The surface this binder covers is a mixture of helix and loop, where hydrophobic side chains and exposed backbone lie among charged residues. It belongs to a carboxymuconolactone decarboxylase-like domain-containing protein from Streptomycetaceae. All structures and binding changes described here are computed predictions, not laboratory observations.

The target sequence is MDDAAPGALGSLADGLARSSRLPRLTPLPEQDWDARARGLLAGAPRDPGGRVPNIFSTLVRHPDLYAAFMPFGAQLLRGGLLPGRVRELLVLRTAHNTGAAYEWGRHLPLAEAEGLTADDVARIAQGPEDTGWTDLDRHLLRAADQLHSDARISAGTWNALASRYGEAELIEIAMLVGQYHMVAFFLNSAGVQLDPGFEPFEATAGVERTHTDD

The starting design, a 74-residue minibinder, is MRIFDDDDSLFQIYTAILDFLLWLDEEYANFRYFMKKYGGMDDKEIDEKFKEHIGKRLENLLEFVKEKLEKRKR

This is the structural model for those sequences.
Amino acid sequence: MDDAAPGALGSLADGLARSSRLPRLTPLPEQDWDARARGLLAGAPRDPGGRVPNIFSTLVRHPDLYAAFMPFGAQLLRGGLLPGRVRELLVLRTAHNTGAAYEWGRHLPLAEAEGLTADDVARIAQGPEDTGWTDLDRHLLRAADQLHSDARISAGTWNALASRYGEAELIEIAMLVGQYHMVAFFLNSAGVQLDPGFEPFEATAGVERTHTDD
Amino acid sequence: MRIFDDDDSLFQIYTAILDFLLWLDEEYANFRYFMKKYGGMDDKEIDEKFKEHIGKRLENLLEFVKEKLEKRKR
Repeated sequence: MDDAAPGALGSLADGLARSSRLPRLTPLPEQDWDARARGLLAGAPRDPGGRVPNIFSTLVRHPDLYAAFMPFGAQLLRGGLLPGRVRELLVLRTAHNTGAAYEWGRHLPLAEAEGLTADDVARIAQGPEDTGWTDLDRHLLRAADQLHSDARISAGTWNALASRYGEAELIEIAMLVGQYHMVAFFLNSAGVQLDPGFEPFEATAGVERTHTDD
Repeated sequence: MRIFDDDDSLFQIYTAILDFLLWLDEEYANFRYFMKKYGGMDDKEIDEKFKEHIGKRLENLLEFVKEKLEKRKR
């Protein structure tokens, strides 16, 4: 019985390849930027050394969508009503739930800037139910989970959040989690690679990564 | 269908500057994170290095603006 021996080395190699997402769409290299791409990316944020983050240099392959995305994304990050700490709790939980290593890694500096500790980050990966979360934080994390699994915040979680947040903030919670799902769908499907110098999920969440498809 | 043509150099200048301003806090947060983590820098040194970083960004943005304004001249 027994399986033929050639599959053992192939299976291991296949398993290792499937543990990371292979690129399907690569960043547009700077030598390929036409006048429109150069104009759009002129305002894009830059990492140290002047490097354009891979999400932007890949998204710009669709320039009209890029142009519409940038102000909307900035509204949720900078112009929003939610405290920055609340925003980063929701974003990191969404990145965890969607397996979006890119979103997780890129948001760790923002989370640190908003006061989330390394222990907080590890607890976000663990989830809302078995930690020392405040009641409000627990319901925020539950909302992210319910939006992920059910596309709908449950009545109990909604009522708990509504006791603290007004209508505009409640809209923002749902839209923020939705936007980071939308971005995760793109990043994961296109295989957008995390930029140099950012920490991978496995290094900051304290858990082994499950296999990913393709 | 857009109401206005992409060849509008003033609109392109506006959009680039707006995006730069809207994303600047994220750019600083990433820069500070890197310099503390990999460079071991204190806040004073980080601010000086960020001035250099953003100065180069502003020089590049100004060159973009100049190119667009020259394109508008006939």

The binder's first helix makes most of the contacts, running past the target's loop around P45 and the helix bearing A74 toward the loop around F198. Its second helix lies near the target's A42 and R46. Each round makes one or more mutations in the incumbent, the best design so far, and compares the result with it.

What does L21F, on the first helix, do? The mutant is expected to bind about as well as the starting design, which stays. The leucine only grazes the target's R78. The phenylalanine hydrogen-bonds to that arginine through its backbone, so the ring itself seems to add little.

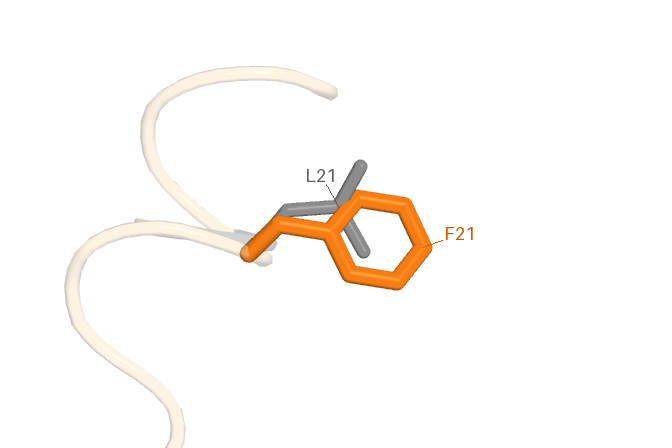
L21F is shown with no target residue near enough to draw; in close-ups, old side chains are gray, new ones orange and target residues blue. Only one of the repeated predictions is pictured each time, with dashes for its possible hydrogen bonds; the discussion ignores those that don't recur across predictions.

How do L61M and F64H fare on the second helix? Predicted binding hardly moves, and neither is kept. L61 rests on the target's A42, and F64 on its G39 and A42. The methionine only brushes A42 and G43, while the histidine has no lasting contact, suggesting that this hydrophobic edge is not decisive.

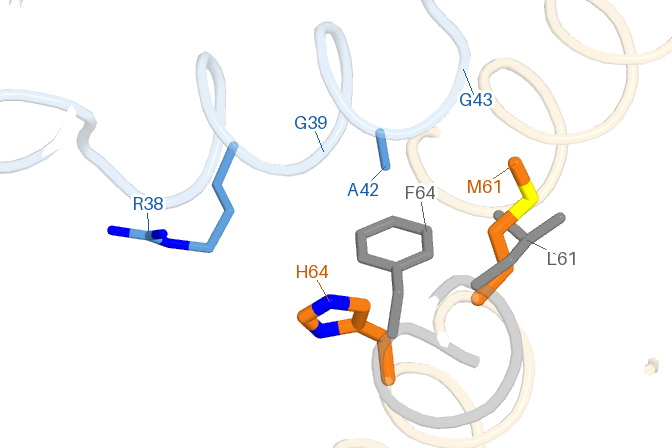
F64H and L61M appear with target residues R38, G39, A42 and G43.

What about Y33W, farther along the first helix? This design is expected to be a stronger binder and becomes the incumbent. The tyrosine lies against the target's P109 and E112. Tryptophan keeps P109, reaches F198 and E199, and hydrogen-bonds to E112. Its larger ring system probably helps by spanning the gap between a target helix and the neighboring loop.

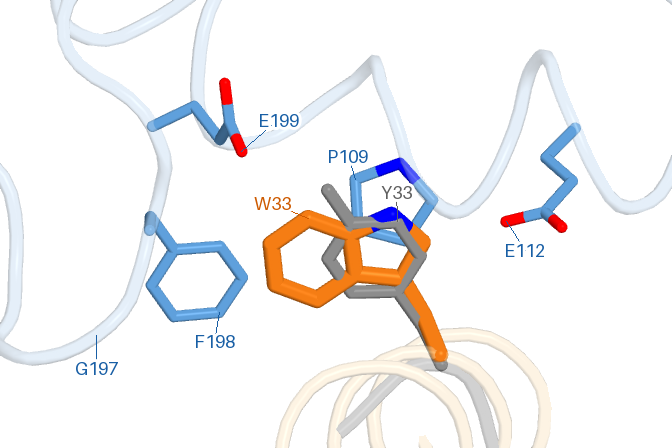
Y33W appears with target residues P109, E112, F198 and E199.

What follows when E26Y and N30S are made one helical turn apart? A stronger binder is predicted, and both join W33 in the incumbent. E26 holds a charge against the target's hydrophobic L77 and L110. Tyrosine instead contacts P45, F56 and L110 and hydrogen-bonds to R106, a plausible match for a greasy patch with a polar rim.

The binder's N30 only skims the target, whereas serine bonds to R106 and sits against F198. The binder's A29 also settles onto the target's P109 and L110, though W33 loses its hydrogen bond. The two mutations share the credit, since neither is tested alone.

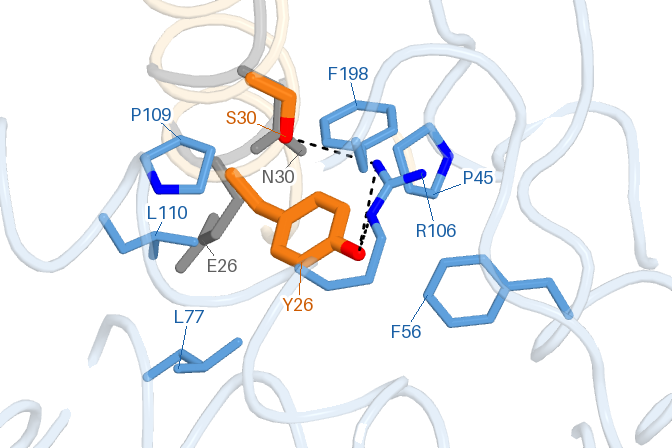
E26Y and N30S appear with target residues P45, F56, R106, L110 and F198.

Does reversing a charge with R57E matter? The mutant is expected to be neither a stronger nor a weaker binder, so R57 stays. That arginine hydrogen-bonds to the target backbone at A42 and A44, but sits near the like-charged R46. Glutamate still touches R46 and loses both the bonds and the repulsion, effects that may cancel.

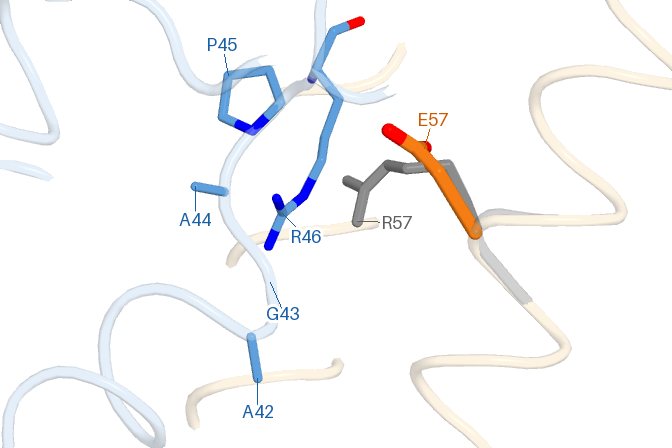
R57E appears with target residues A42, A44 and R46.

What happens with W23M, in the middle of the first helix? Expected binding is about the same, and the mutation is dropped. W23 fills a pocket lined by the target's P45, F56, F69, M70, G73, A74 and L77, and bonds to the M70 backbone. Methionine retains only P45, F56 and L77. A smaller hydrophobic group may suffice, or new contacts near the binder's N-terminus may compensate.

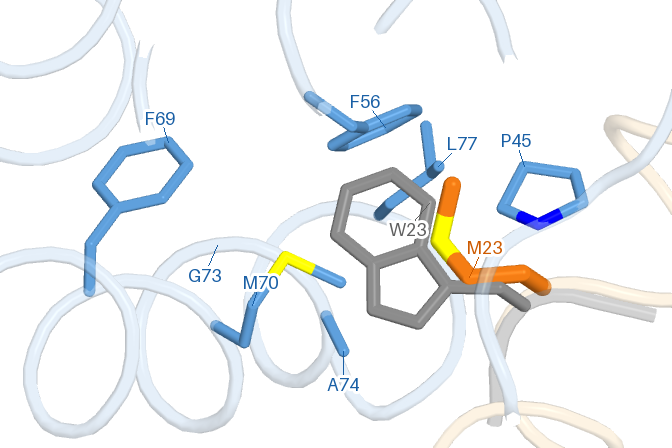
W23M appears with target residues P45, F56, M70, A74 and L77.

How do W23Y, K37H and Y38N work out together? The combination is expected to be a stronger binder, and all three enter the incumbent. Y23 fills less of the pocket than tryptophan, but hydrogen-bonds to the target backbone at A74 as well as M70. H37 trades lysine's salt bridge with the target's E199 for a hydrogen bond to E112 and contact with F201. N38 preserves the tyrosine's bond to the target's G197 backbone.

Nearby, the binder's R32 pairs with the target's E112, and W33 moves from E199 to F201. Better hydrogen bonding and aromatic contact could each contribute, but no single mutation can be credited.

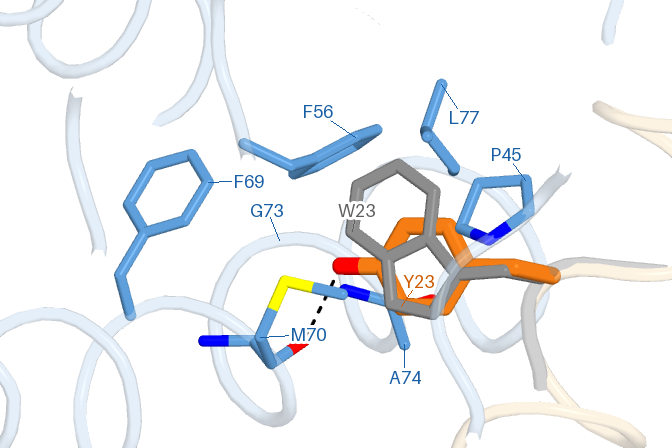
W23Y appears with target residues P45, M70, A74 and L77.

What does the branched side chain of L21I bring? No real change is predicted, so leucine remains. Where leucine grazes the target's R78, isoleucine bonds to it through the backbone, just as phenylalanine does. The choice among these side chains seems unimportant.

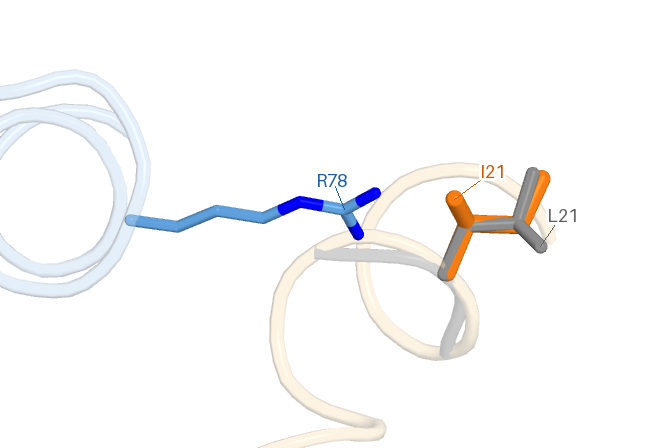
L21I appears with target residue R78.

What comes of L10P, L22D and F34I? The design is expected to be an equally strong binder, and the incumbent stands. Position 10 stays clear of the target with either residue. D22 keeps leucine's contact with the target's A74 and adds a salt bridge to R78. I34 covers the target's P48, G197 and F198, as phenylalanine does, and also meets D47. The binder's W33 slips off the target's F201, which might offset these additions.

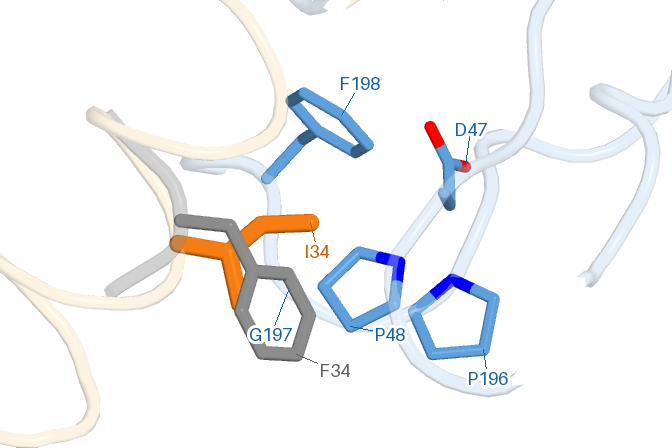
F34I appears with target residues D47, P48, G197 and F198.

Where do F20N and L22V lead? A far weaker binder is expected, and both are discarded. F20 makes a backbone-to-backbone hydrogen bond with the target's G43, whereas N20 bonds to the backbone of A42. V22 touches the target's A74 as leucine does.

These contacts hardly explain so large a loss. The phenylalanine may support the binder's own fold, and asparagine and valine both favor helices less than the residues they replace. Either mutation could be responsible.

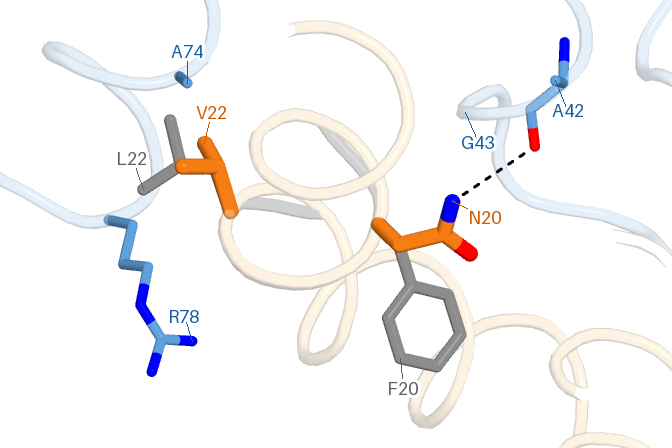
L22V and F20N appear with target residues A42, G43, A74 and R78.

And what of F20T with E27Q? This pair is expected to make a weaker binder and is not kept. T20 preserves the backbone bond to the target's G43. Q27 retains glutamate's contact with the target's P45 and its bond to the R46 backbone, but no longer lies against R46. The binder's H37 also loses its bond to the target's E112.

Removing a negative charge near an arginine could hurt. So could losing the ring at position 20, a change shared with the previous round, although neither round isolates it.

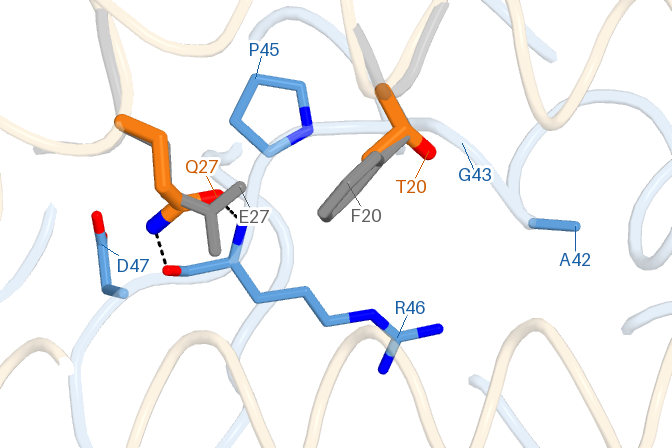
E27Q and F20T appear with target residues G43, P45 and R46.

What does L22D do by itself? Predicted binding stays level, so L22 remains. Aspartate again keeps the contact with the target's A74 and pairs with R78, while the binder's W33 leaves F201 and H37 loses its bond to E112. Salt bridges exposed to water often yield little net gain, which may apply here.

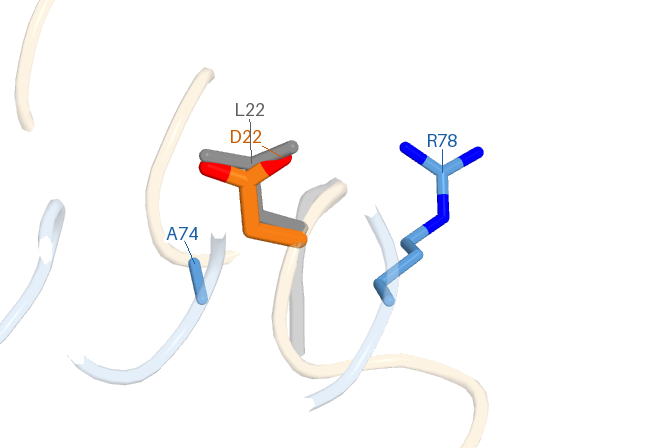
L22D appears with target residues A74 and R78.

How does M1L combine with L22D and F34I? The result is expected to be no stronger or weaker a binder, and nothing is carried forward. Neither residue at position 1 engages the target. D22 adds its bridge to the target's R78, I34 takes over phenylalanine's partners, and W33 again loses F201.

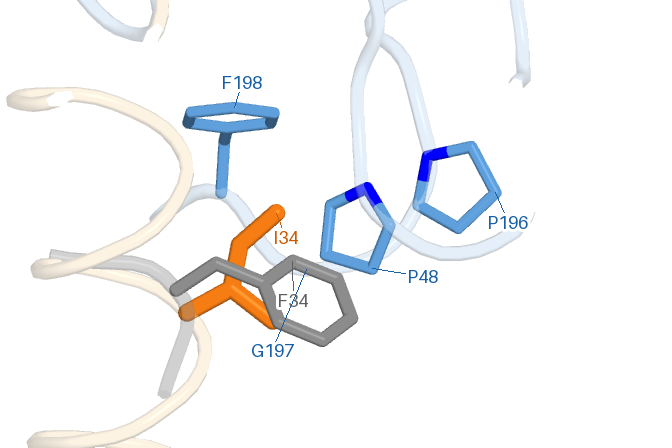
F34I appears with target residues P48, G197 and F198.

What if F34I is accompanied by R2A and D6P? Binding is predicted to be much the same, leaving the incumbent in place. Position 2 has no stable target contact before or after, while P6, unlike the aspartate, touches the target's R36. I34 again covers the target's P48, G197 and F198 and reaches D47, suggesting that this spot does not require a ring.

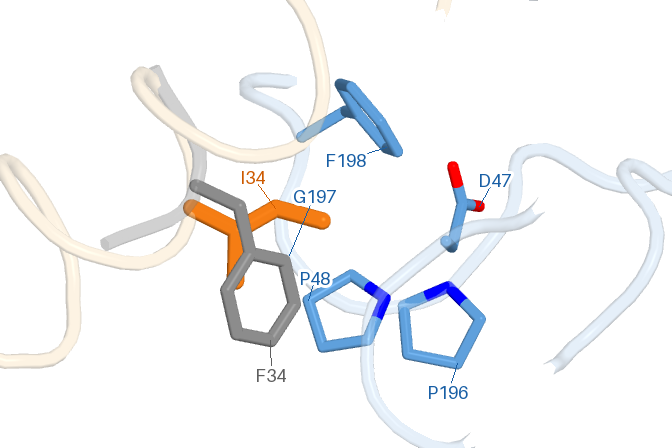
F34I appears with target residues D47, P48, G197 and F198.

How does R57E behave now that the incumbent carries Y23, H37 and N38? It is expected to give a comparable binder and is set aside. As before, glutamate stays against the target's R46 and gives up the bonds to A42 and A44. Either charge appears acceptable here.

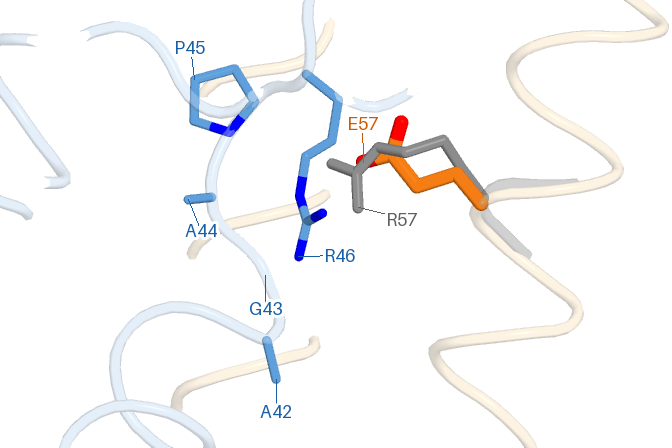
R57E appears with target residues A42, A44 and R46.

What results from pairing D6P with L22D? The prediction is essentially unchanged binding, and neither is adopted. Position 6 makes no lasting target contact with either residue. D22 bridges to the target's R78, and W33 loses F201, as in every variant carrying this aspartate.

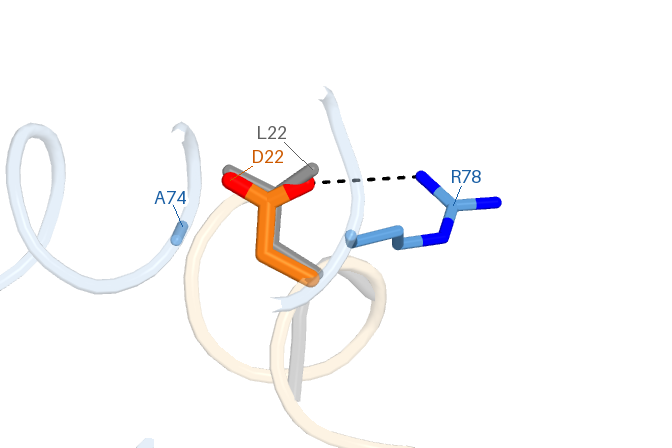
L22D appears with target residues A74 and R78.

The best design overall therefore carries W23Y, E26Y, N30S, Y33W, K37H and Y38N. It is expected to be a far stronger binder than the starting design, and its interface is modelled with confidence.

Its sequence is MRIFDDDDSLFQIYTAILDFLLYLDYEYASFRWFMKHNGGMDDKEIDEKFKEHIGKRLENLLEFVKEKLEKRKR

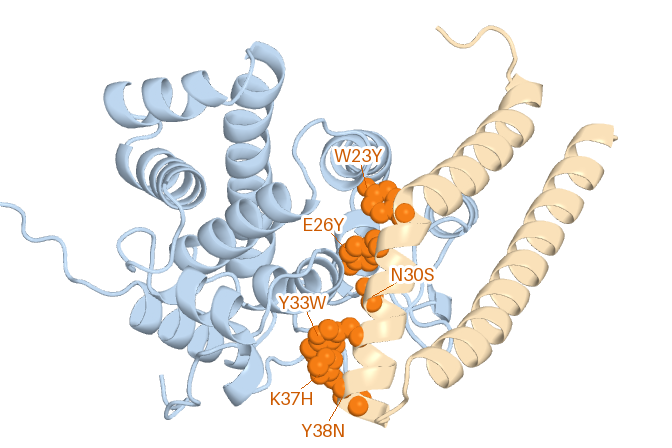
The whole final complex is shown with the target pale blue, the binder pale orange and side chains that differ from the start as orange spheres.

For this target, the predictions favor a helix that presents aromatic side chains able to form hydrogen bonds. The clearest case is tryptophan at binder position 33, spanning the target's P109 and F198. Tyrosines at 23 and 26 cover the hydrophobic patch around the target's P45 and L77 while bonding to its backbone and to R106, respectively. Small or polar residues complete the face: the binder's S30 at the target's R106, H37 at E112 and F201, and N38 at G197. Support for these five comes from combined mutations.

Binder position 34 accepts either an aromatic or a branched hydrophobic side chain against the target's P48 and F198. The changes tried near the N-terminus, at position 21 and on the second helix bring no predicted gain, nor does an added salt bridge to the target's R78. The predictions chiefly discourage small polar replacements for the binder's F20, at least alongside L22V or E27Q, so keeping F20, L22 and E27 is the cautious choice.